Substitutions in an antibody Fv against the HMA domain of mercuric reductase

The target was the heavy-metal-associated (HMA) domain of mercuric reductase from Shewanella putrefaciens. The site covered its cysteine-bearing loop, the helix that follows, and the end of another helix with its adjoining loop.

Target sequence: MILLSIEGMTCPSCVAHVKEALDAIEGVNKVEISYENARATITTNGGVSVTVLIGAIEALGYIAK

Starting Fv: VH: QVQLVQSGAEVKKPGASVKVSCKASGYTLTDGVNHWVRQAPGQGLEWMGYIYPKEGAIKYNEKFKGKATMTSDTSASTAYMELSSLRSDDTAVYYCARGTEEDDSIADYWGQGTTVTVSS VL: DIVMTQSPSTLSASVGDRVTITCKASQSVFKYLAWYQQKPGKAPKLLISDKGKLASGVPSRFSGSGSGTEFTLTISSLQPDDFATYFCQQEFAIHLTFGQGTKLEIK

Computed backbone of the complex, before any changes:
Amino acid sequence: MILLSIEGMTCPSCVAHVKEALDAIEGVNKVEISYENARATITTNGGVSVTVLIGAIEALGYIAK
Amino acid sequence: QVQLVQSGAEVKKPGASVKVSCKASGYTLTDGVNHWVRQAPGQGLEWMGYIYPKEGAIKYNEKFKGKATMTSDTSASTAYMELSSLRSDDTAVYYCARGTEEDDSIADYWGQGTTVTVSS
Amino acid sequence: DIVMTQSPSTLSASVGDRVTITCKASQSVFKYLAWYQQKPGKAPKLLISDKGKLASGVPSRFSGSGSGTEFTLTISSLQPDDFATYFCQQEFAIHLTFGQGTKLEIK
């Protein structure tokens, strides 16, 4: 389980778009996005790097840590 | 029924500022986002940013940070965009457009546009 | 930023023709792609929302298809009212971007 903070989710549809981007990554099993806590909780099969997850979020224009 | 009415055309000199208004009717301004889009003469559409009045959130296209300032007055049902330090390449038609909370990234209603001409 | 590239830039056609306009994204936008029509001196008008839905009042001769990086707008039988400029717009990234436009002219 990987926890990432996400800055810049300032729109109503932001949560859905981040979730779809992460869900599309091979090896990602479950994605939960908290708009209120500015956080993603990501469950993987163990074969997905944090760098790939951060890159997917940053490609949408957000800041992930 | 949904309508966005923008302020009239402006002619400005380089270095001046302009504030464009966008008055909404037929919906509550806090029920969605207000986008600003520009179109230079003979050019395509360029997204400048949005304001989401319900959360007080603003997102600028990085190209327009420091150039554009977006604000809103929900009691007047009006969104504003101010352009500062105008240059001749700021000459364009500026549109406001509505995105709903369900489809905030799609602009289903547009203002008529405000022509800003910057000339010396 | 996600770059949207339309082709062709200009298209000449006659009333009754079937036309297609292509929009290519520099990375996957899934199905988050809209199409707009703009006539000279007028604001853009939404034609097709994401996932290919026609906007209210848009004639059924307009259709959108595609996903990922490649999308098409099809007009099955051109009418005089359809000569305009068409823009695609991705709505997936927070930094919204438009294609450069395709001008559809009378042959």

Every structure and binding outcome here was computed, not measured. Numbering is sequential along each chain. Binder residues are marked heavy or light, and all others belong to the target. Each round was compared with the reference, the best design up to that point.

1. After heavy D104M, the binder was predicted to bind about as before, so the starting design remained the reference. In CDR-H3, the aspartate had rested against Pro12 and hydrogen-bonded to Ser13. Methionine traded these for contact with Cys11, and heavy Glu101 also left Pro12. The new nonpolar contact may have offset the losses.

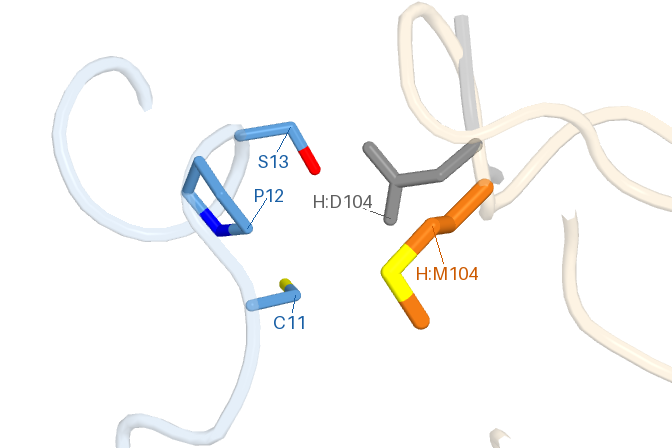
Heavy D104M, with the old side chain gray, the new one orange, and target Cys11, Pro12 and Ser13 blue. The close-ups each come from a single predicted structure, whose polar contacts are dashed; the text follows the consensus of the predictions, so the two can differ.

2. Heavy Y50Q with light Y32K was predicted to weaken binding greatly and was dropped. Heavy Tyr50 in CDR-H2 had hydrogen-bonded to Thr10 and Cys11, while light Tyr32 in CDR-L1 lay against His17 and hydrogen-bonded to Glu20. The variant could not be placed reliably. Flexible polar chains may be poor replacements for these rings, though neither substitution was tested alone.

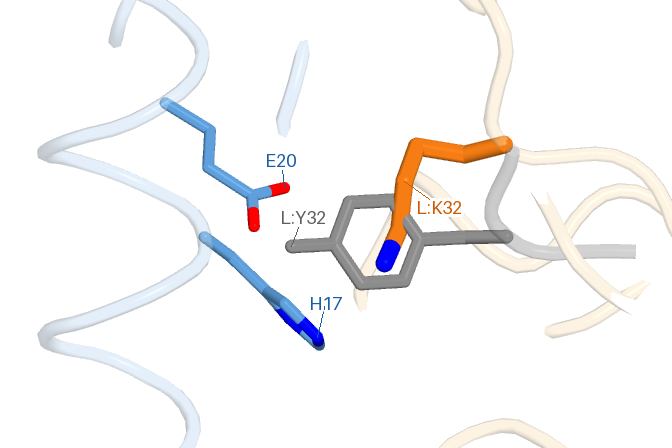
Light Y32K with target His17 and Glu20.

3. With heavy A57E and light K51S, the modelled binder appeared to bind about as tightly, and the reference stood. The CDR-H2 glutamate kept alanine's contact with Thr10 and added a hydrogen bond to it, perhaps only repaying the cost of shedding water. Light position 51 in CDR-L2 had no lasting contact either way.

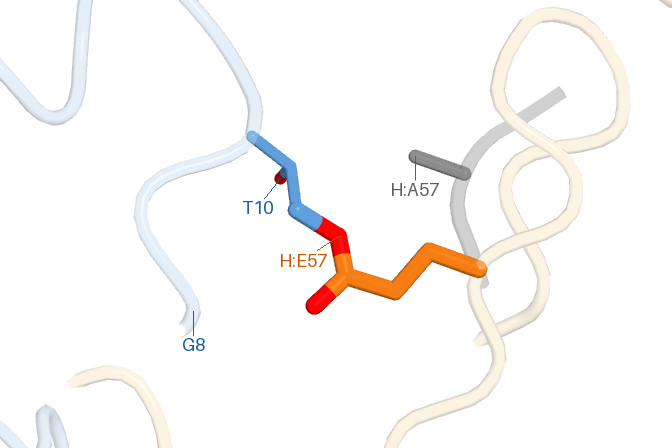
Heavy A57E near target Gly8 and Thr10.

4. Heavy K59R and S105G with light F30Y and E91L gave essentially no change in predicted affinity, and none was kept. Heavy Arg59 in CDR-H2 reached the Gly8 backbone, but heavy Tyr50 lost a hydrogen bond to Thr10. Light Tyr30 in CDR-L1 covered Glu20, Ala21 and Ala24 as phenylalanine had, suggesting that either ring fits this helix face. The two CDR3 positions made glancing contact at most.

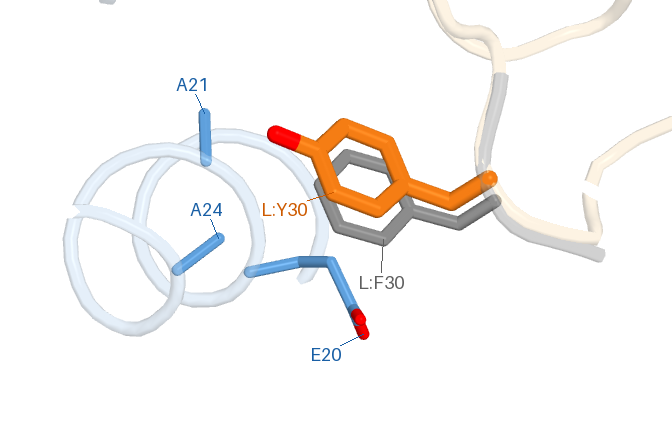
Light F30Y with target Glu20, Ala21 and Ala24.

5. After heavy D104N and light H95F, the binder was expected to bind tighter and became the reference. Heavy Asn104 left Pro12 and Ser13 to hydrogen-bond with Thr10 and touch Cys11. In CDR-L3, light Phe95 settled on Leu60 and Gly61, a nonpolar patch that histidine had only grazed. The pose shifted, bringing heavy Glu102 and Asp103 to Ser13 and moving heavy Tyr52 from Pro12 to Thr10. Heavy Tyr50 lost its hydrogen bond to Thr10, and heavy Ala57 its contact there. Either substitution could have driven the gain.

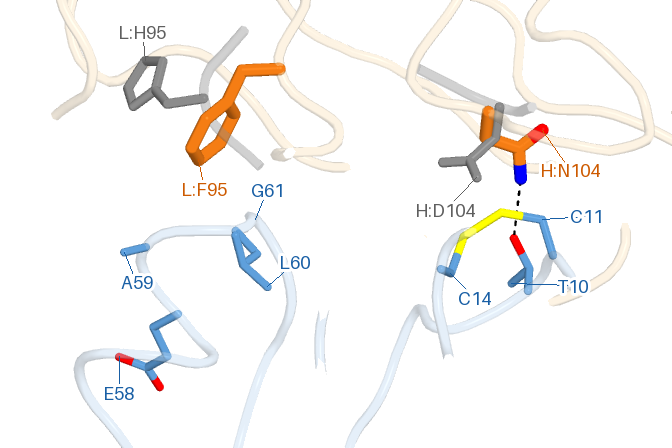
Heavy D104N and light H95F, with the old binder overlaid on the new pose, near target Thr10, Cys11, Leu60 and Gly61.

6. In the computational screen, light Y32I weakened binding sharply and was discarded. No dependable pose emerged. Isoleucine offers neither a flat ring for His17 nor a hydroxyl for Glu20, so hydrophobicity alone seemed insufficient here.

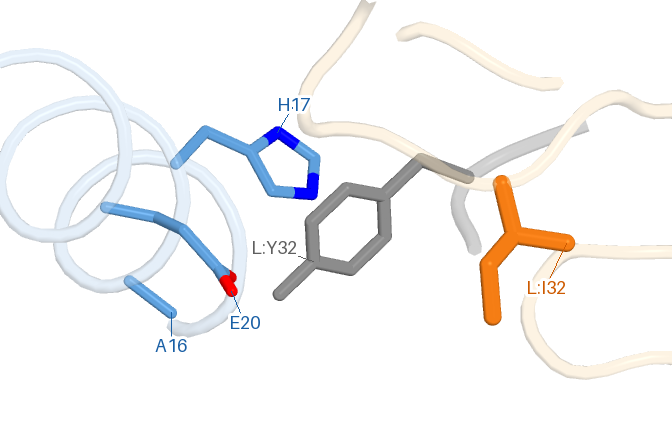
Light Y32I, overlaid on the earlier pose, with target Ala16, His17 and Glu20.

7. With light F92Y, modelled binding appeared about as tight, leaving the reference in place. This CDR-L3 residue kept its backbone hydrogen bond to His17 and its packing against His17, Ala21 and Leu60. The added hydroxyl found no partner on the target.

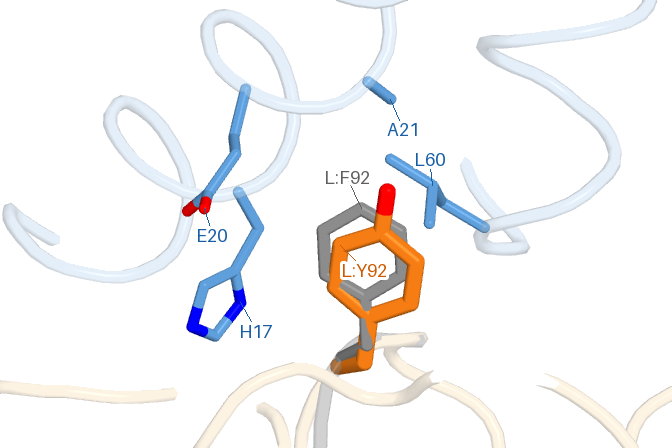
Light F92Y with target His17, Ala21 and Leu60.

8. Heavy Y50R with light Y32R, A93V and F95Y produced a large loss in predicted affinity and was rejected. Heavy Tyr50 was by now peripheral, but light Ala93 and Phe95 had both touched Leu60, and light Tyr32 had held His17 and Glu20. Without a trustworthy pose the cause stayed open, although round 6 suggested that losing light Tyr32 could be enough.

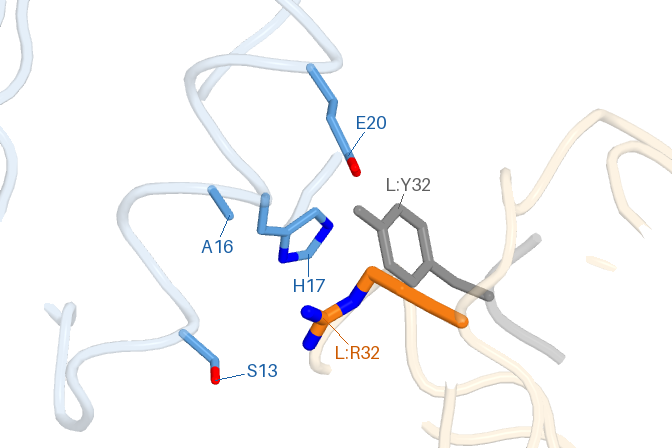
Light Y32R with target Ser13, Ala16, His17 and Glu20.

9. After heavy Y52F and light A93E, the binder was predicted to bind far more loosely, and neither was kept. Heavy Tyr52 in CDR-H2 had leaned on Thr10, and light Ala93 on Leu60. Forcing a carboxylate against leucine seemed likelier to hurt than removing a hydroxyl, but there was no reliable structure to check this against.

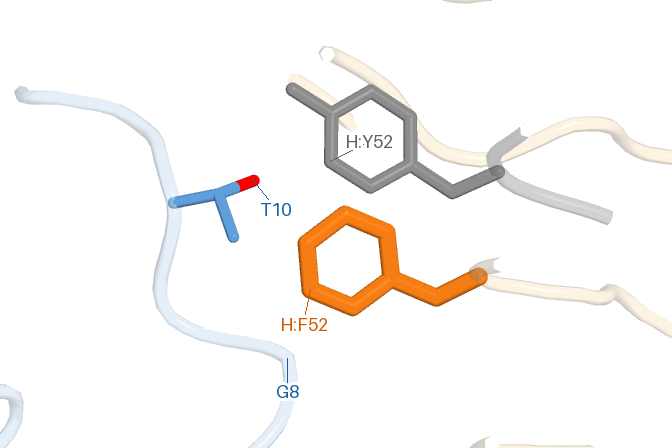
Heavy Y52F near target Gly8 and Thr10.

10. Light F92L was predicted to strengthen binding and joined the reference. Leucine preserved the backbone hydrogen bond to His17 and the packing against His17 and Leu60. It gave up Ala21, while light Phe30 regained contact with Ala21 and Ala24. The smaller side chain may have let that ring settle onto the helix.

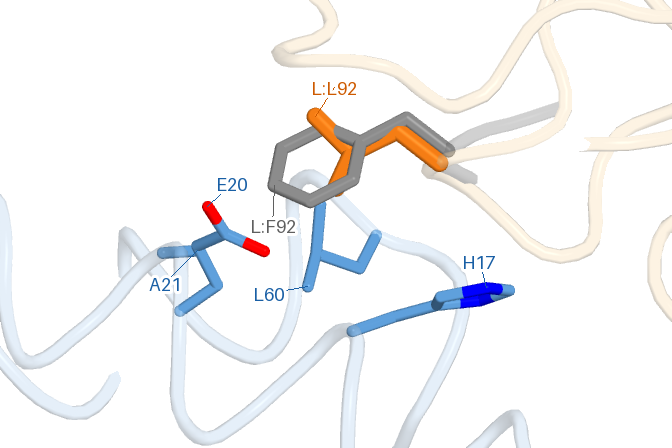
Light F92L with target His17, Glu20, Ala21 and Leu60.

11. With light Y32S, the modelled binder appeared to bind much less tightly, so tyrosine stayed. Serine hydrogen-bonded to His17 but lost the ring's packing and the bond to Glu20. Light Phe30 also came off Ala21 and Ala24, and light Leu92 lost its backbone bond to His17. The tyrosine probably helped seat its neighbours too.

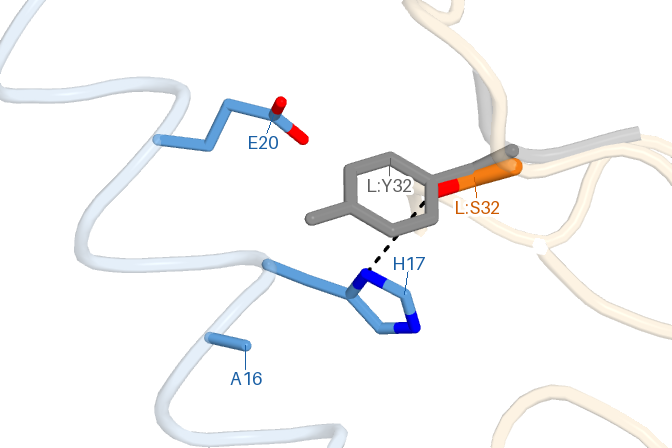
Light Y32S with target Ala16, His17 and Glu20.

12. Light A93I with I94Y showed a large loss in computed affinity and was set aside. In CDR-L3, light Ala93 had sat against Leu60, while light Ile94 made a main-chain hydrogen bond with Leu60 and covered Gly61 and Tyr62. The variant's placement was uncertain, but the extra bulk may have disrupted this close approach.

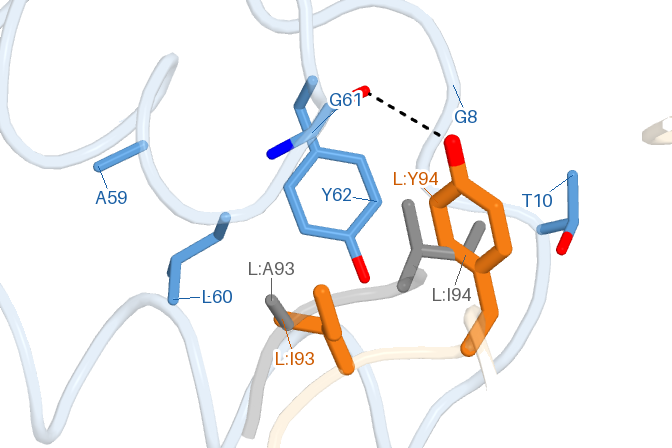
Light A93I and I94Y with target Leu60, Gly61 and Tyr62.

13. After heavy G32Y and G99A, the binder was expected to bind tighter, and both were carried forward. Neither position, in CDR-H1 and CDR-H3 respectively, consistently touched the target before or after, though heavy Asn104 gained contact with Cys14. Replacing flexible glycines may have steadied the loops, but the contacts explained little.

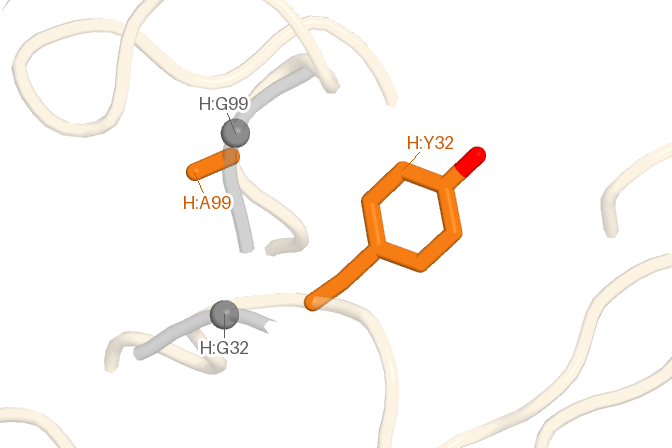
Heavy G32Y and G99A, with no target residue near enough to draw.

14. In the computational screen, light I94Y alone weakened binding and was not kept. Tyrosine retained isoleucine's contacts with Leu60, Gly61 and Tyr62 and even added a hydrogen bond to the Gly61 backbone, so the contacts did not account for the loss. The drop was milder than in round 12, hinting that light A93I had added harm there, albeit against a different reference.

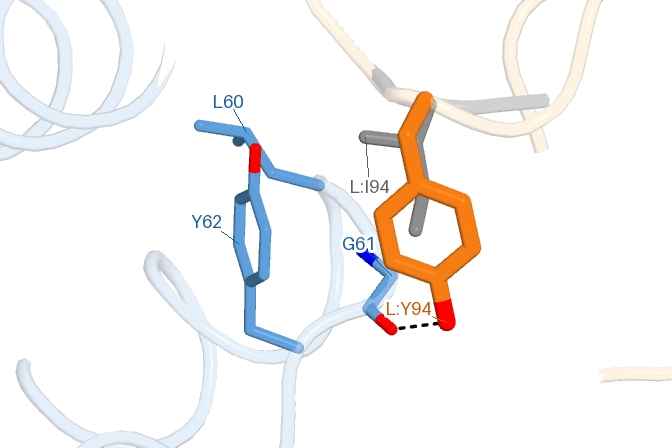
Light I94Y with target Leu60, Gly61 and Tyr62.

15. With heavy A57E, E102D and N104Q plus light G52N, modelled binding appeared tighter, and all four entered the reference. Heavy Gln104, a methylene longer than asparagine, kept the existing contacts and added packing against Thr10 and a hydrogen bond to its backbone. Heavy Asp102 preserved the main-chain bonding to Ser13, heavy Glu57 only brushed Gly8 and Thr10, and light Asn52 in CDR-L2 made no stable contact. New hydrogen bonds also linked heavy Lys59 to the Gly61 backbone and heavy Asp103 to His17. The longer amide plausibly helped, but its effect was not isolated.

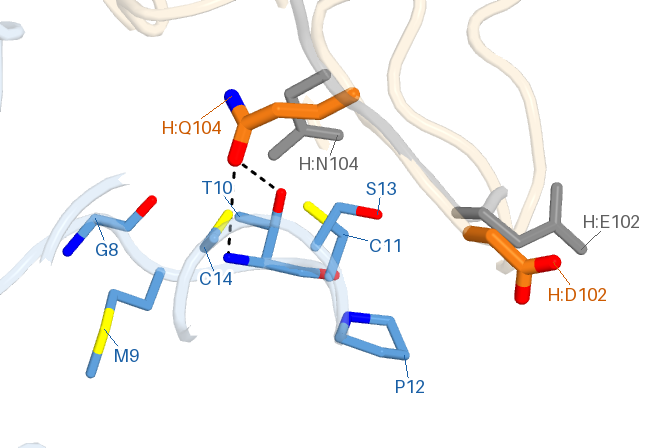
Heavy N104Q and E102D with target Thr10, Cys11, Ser13 and Cys14.

16. Light F95Y gave no real change in predicted affinity, so phenylalanine stayed. The ring still lay on Leu60 and Gly61, tyrosine added a hydrogen bond to the Ala59 backbone, and heavy Lys59 gained packing against Gly61. The new bond may simply have replaced one with water.

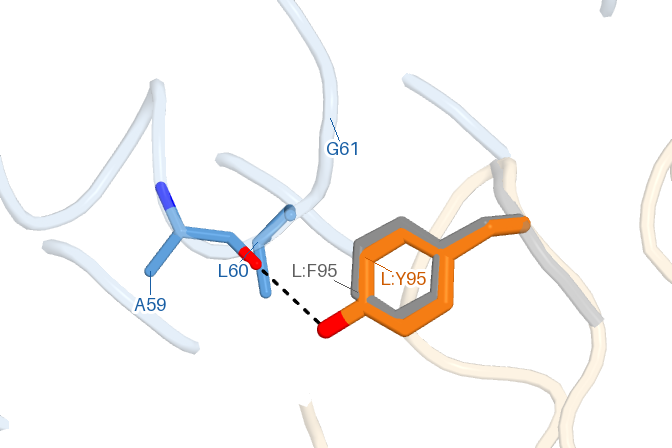
Light F95Y with target Ala59, Leu60 and Gly61.

17. After light L92P and F95Y, the binder was predicted to bind more loosely, and the reference held. Light Tyr95 behaved as in round 16, pointing to proline as the cause. Light Pro92 kept its His17 contacts but no longer reached Leu60. Light Glu91 lost its backbone bond to His17, and heavy Gln104 lost part of its hold on Thr10, perhaps because the constrained loop altered the fit.

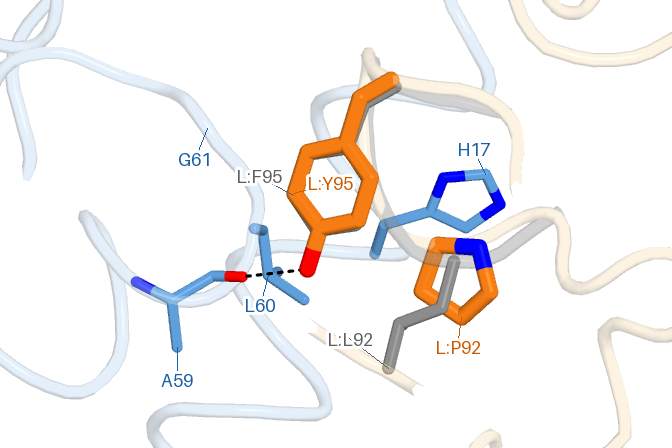
Light L92P and F95Y with target His17, Ala59, Leu60 and Gly61.

18. Heavy V33L with light F30Y, L92G and A93L was predicted to weaken binding severely and was rejected. No convincing pose was found. Heavy Val33 in CDR-H1 had only skimmed Thr10, and light F30Y had kept its contacts in round 4. Suspicion therefore fell on CDR-L3, where glycine removed the side chain spanning His17 and Leu60, and light Leu93 may have crowded Leu60.

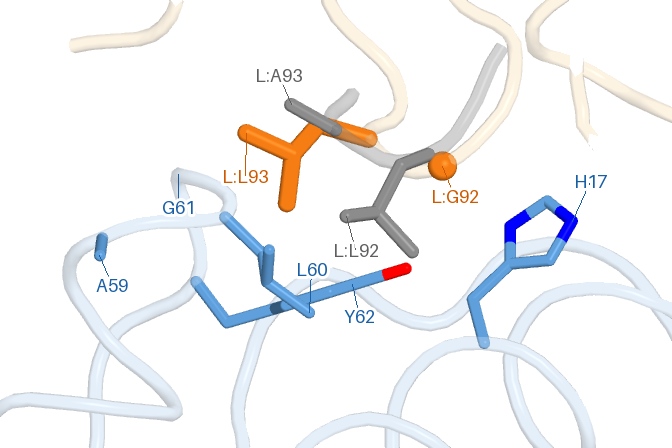
Light L92G and A93L, overlaid on the earlier pose, with target His17, Leu60 and Gly61.

The best design came from round 15 and was predicted to bind far better than the start. It carried heavy G32Y, A57E, G99A, E102D and D104Q, with light G52N, F92L and H95F.

Final Fv: VH: QVQLVQSGAEVKKPGASVKVSCKASGYTLTDYVNHWVRQAPGQGLEWMGYIYPKEGEIKYNEKFKGKATMTSDTSASTAYMELSSLRSDDTAVYYCARATEDDQSIADYWGQGTTVTVSS VL: DIVMTQSPSTLSASVGDRVTITCKASQSVFKYLAWYQQKPGKAPKLLISDKNKLASGVPSRFSGSGSGTEFTLTISSLQPDDFATYFCQQELAIFLTFGQGTKLEIK

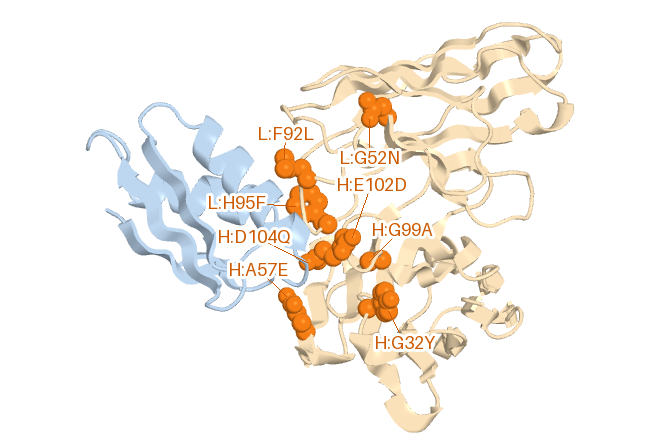
The final complex, with the target pale blue, the binder pale orange, and side chains changed from the start as orange spheres.

Against this target, the predictions favored tyrosine at light 32, with its ring on His17 and its hydroxyl at Glu20, and an aromatic ring at light 30 over Ala21 and Ala24. Around Leu60, Gly61 and Tyr62 they favored a closely fitted, nonpolar CDR-L3: leucine at light 92, alanine at 93, isoleucine at 94, and phenylalanine or tyrosine at 95. At the cysteine loop, the preferred designs had a neutral amide at heavy 104, supported by the backbone of heavy 102 at Ser13, heavy Asp103 at His17 and heavy Tyr52 at Thr10.

The predictions argued against replacing light Tyr32, putting proline at light 92 or tyrosine at light 94 and, less certainly, using glycine at light 92 or adding bulk or charge at light 93. An extra hydrogen bond was not by itself a dependable route to better predicted binding.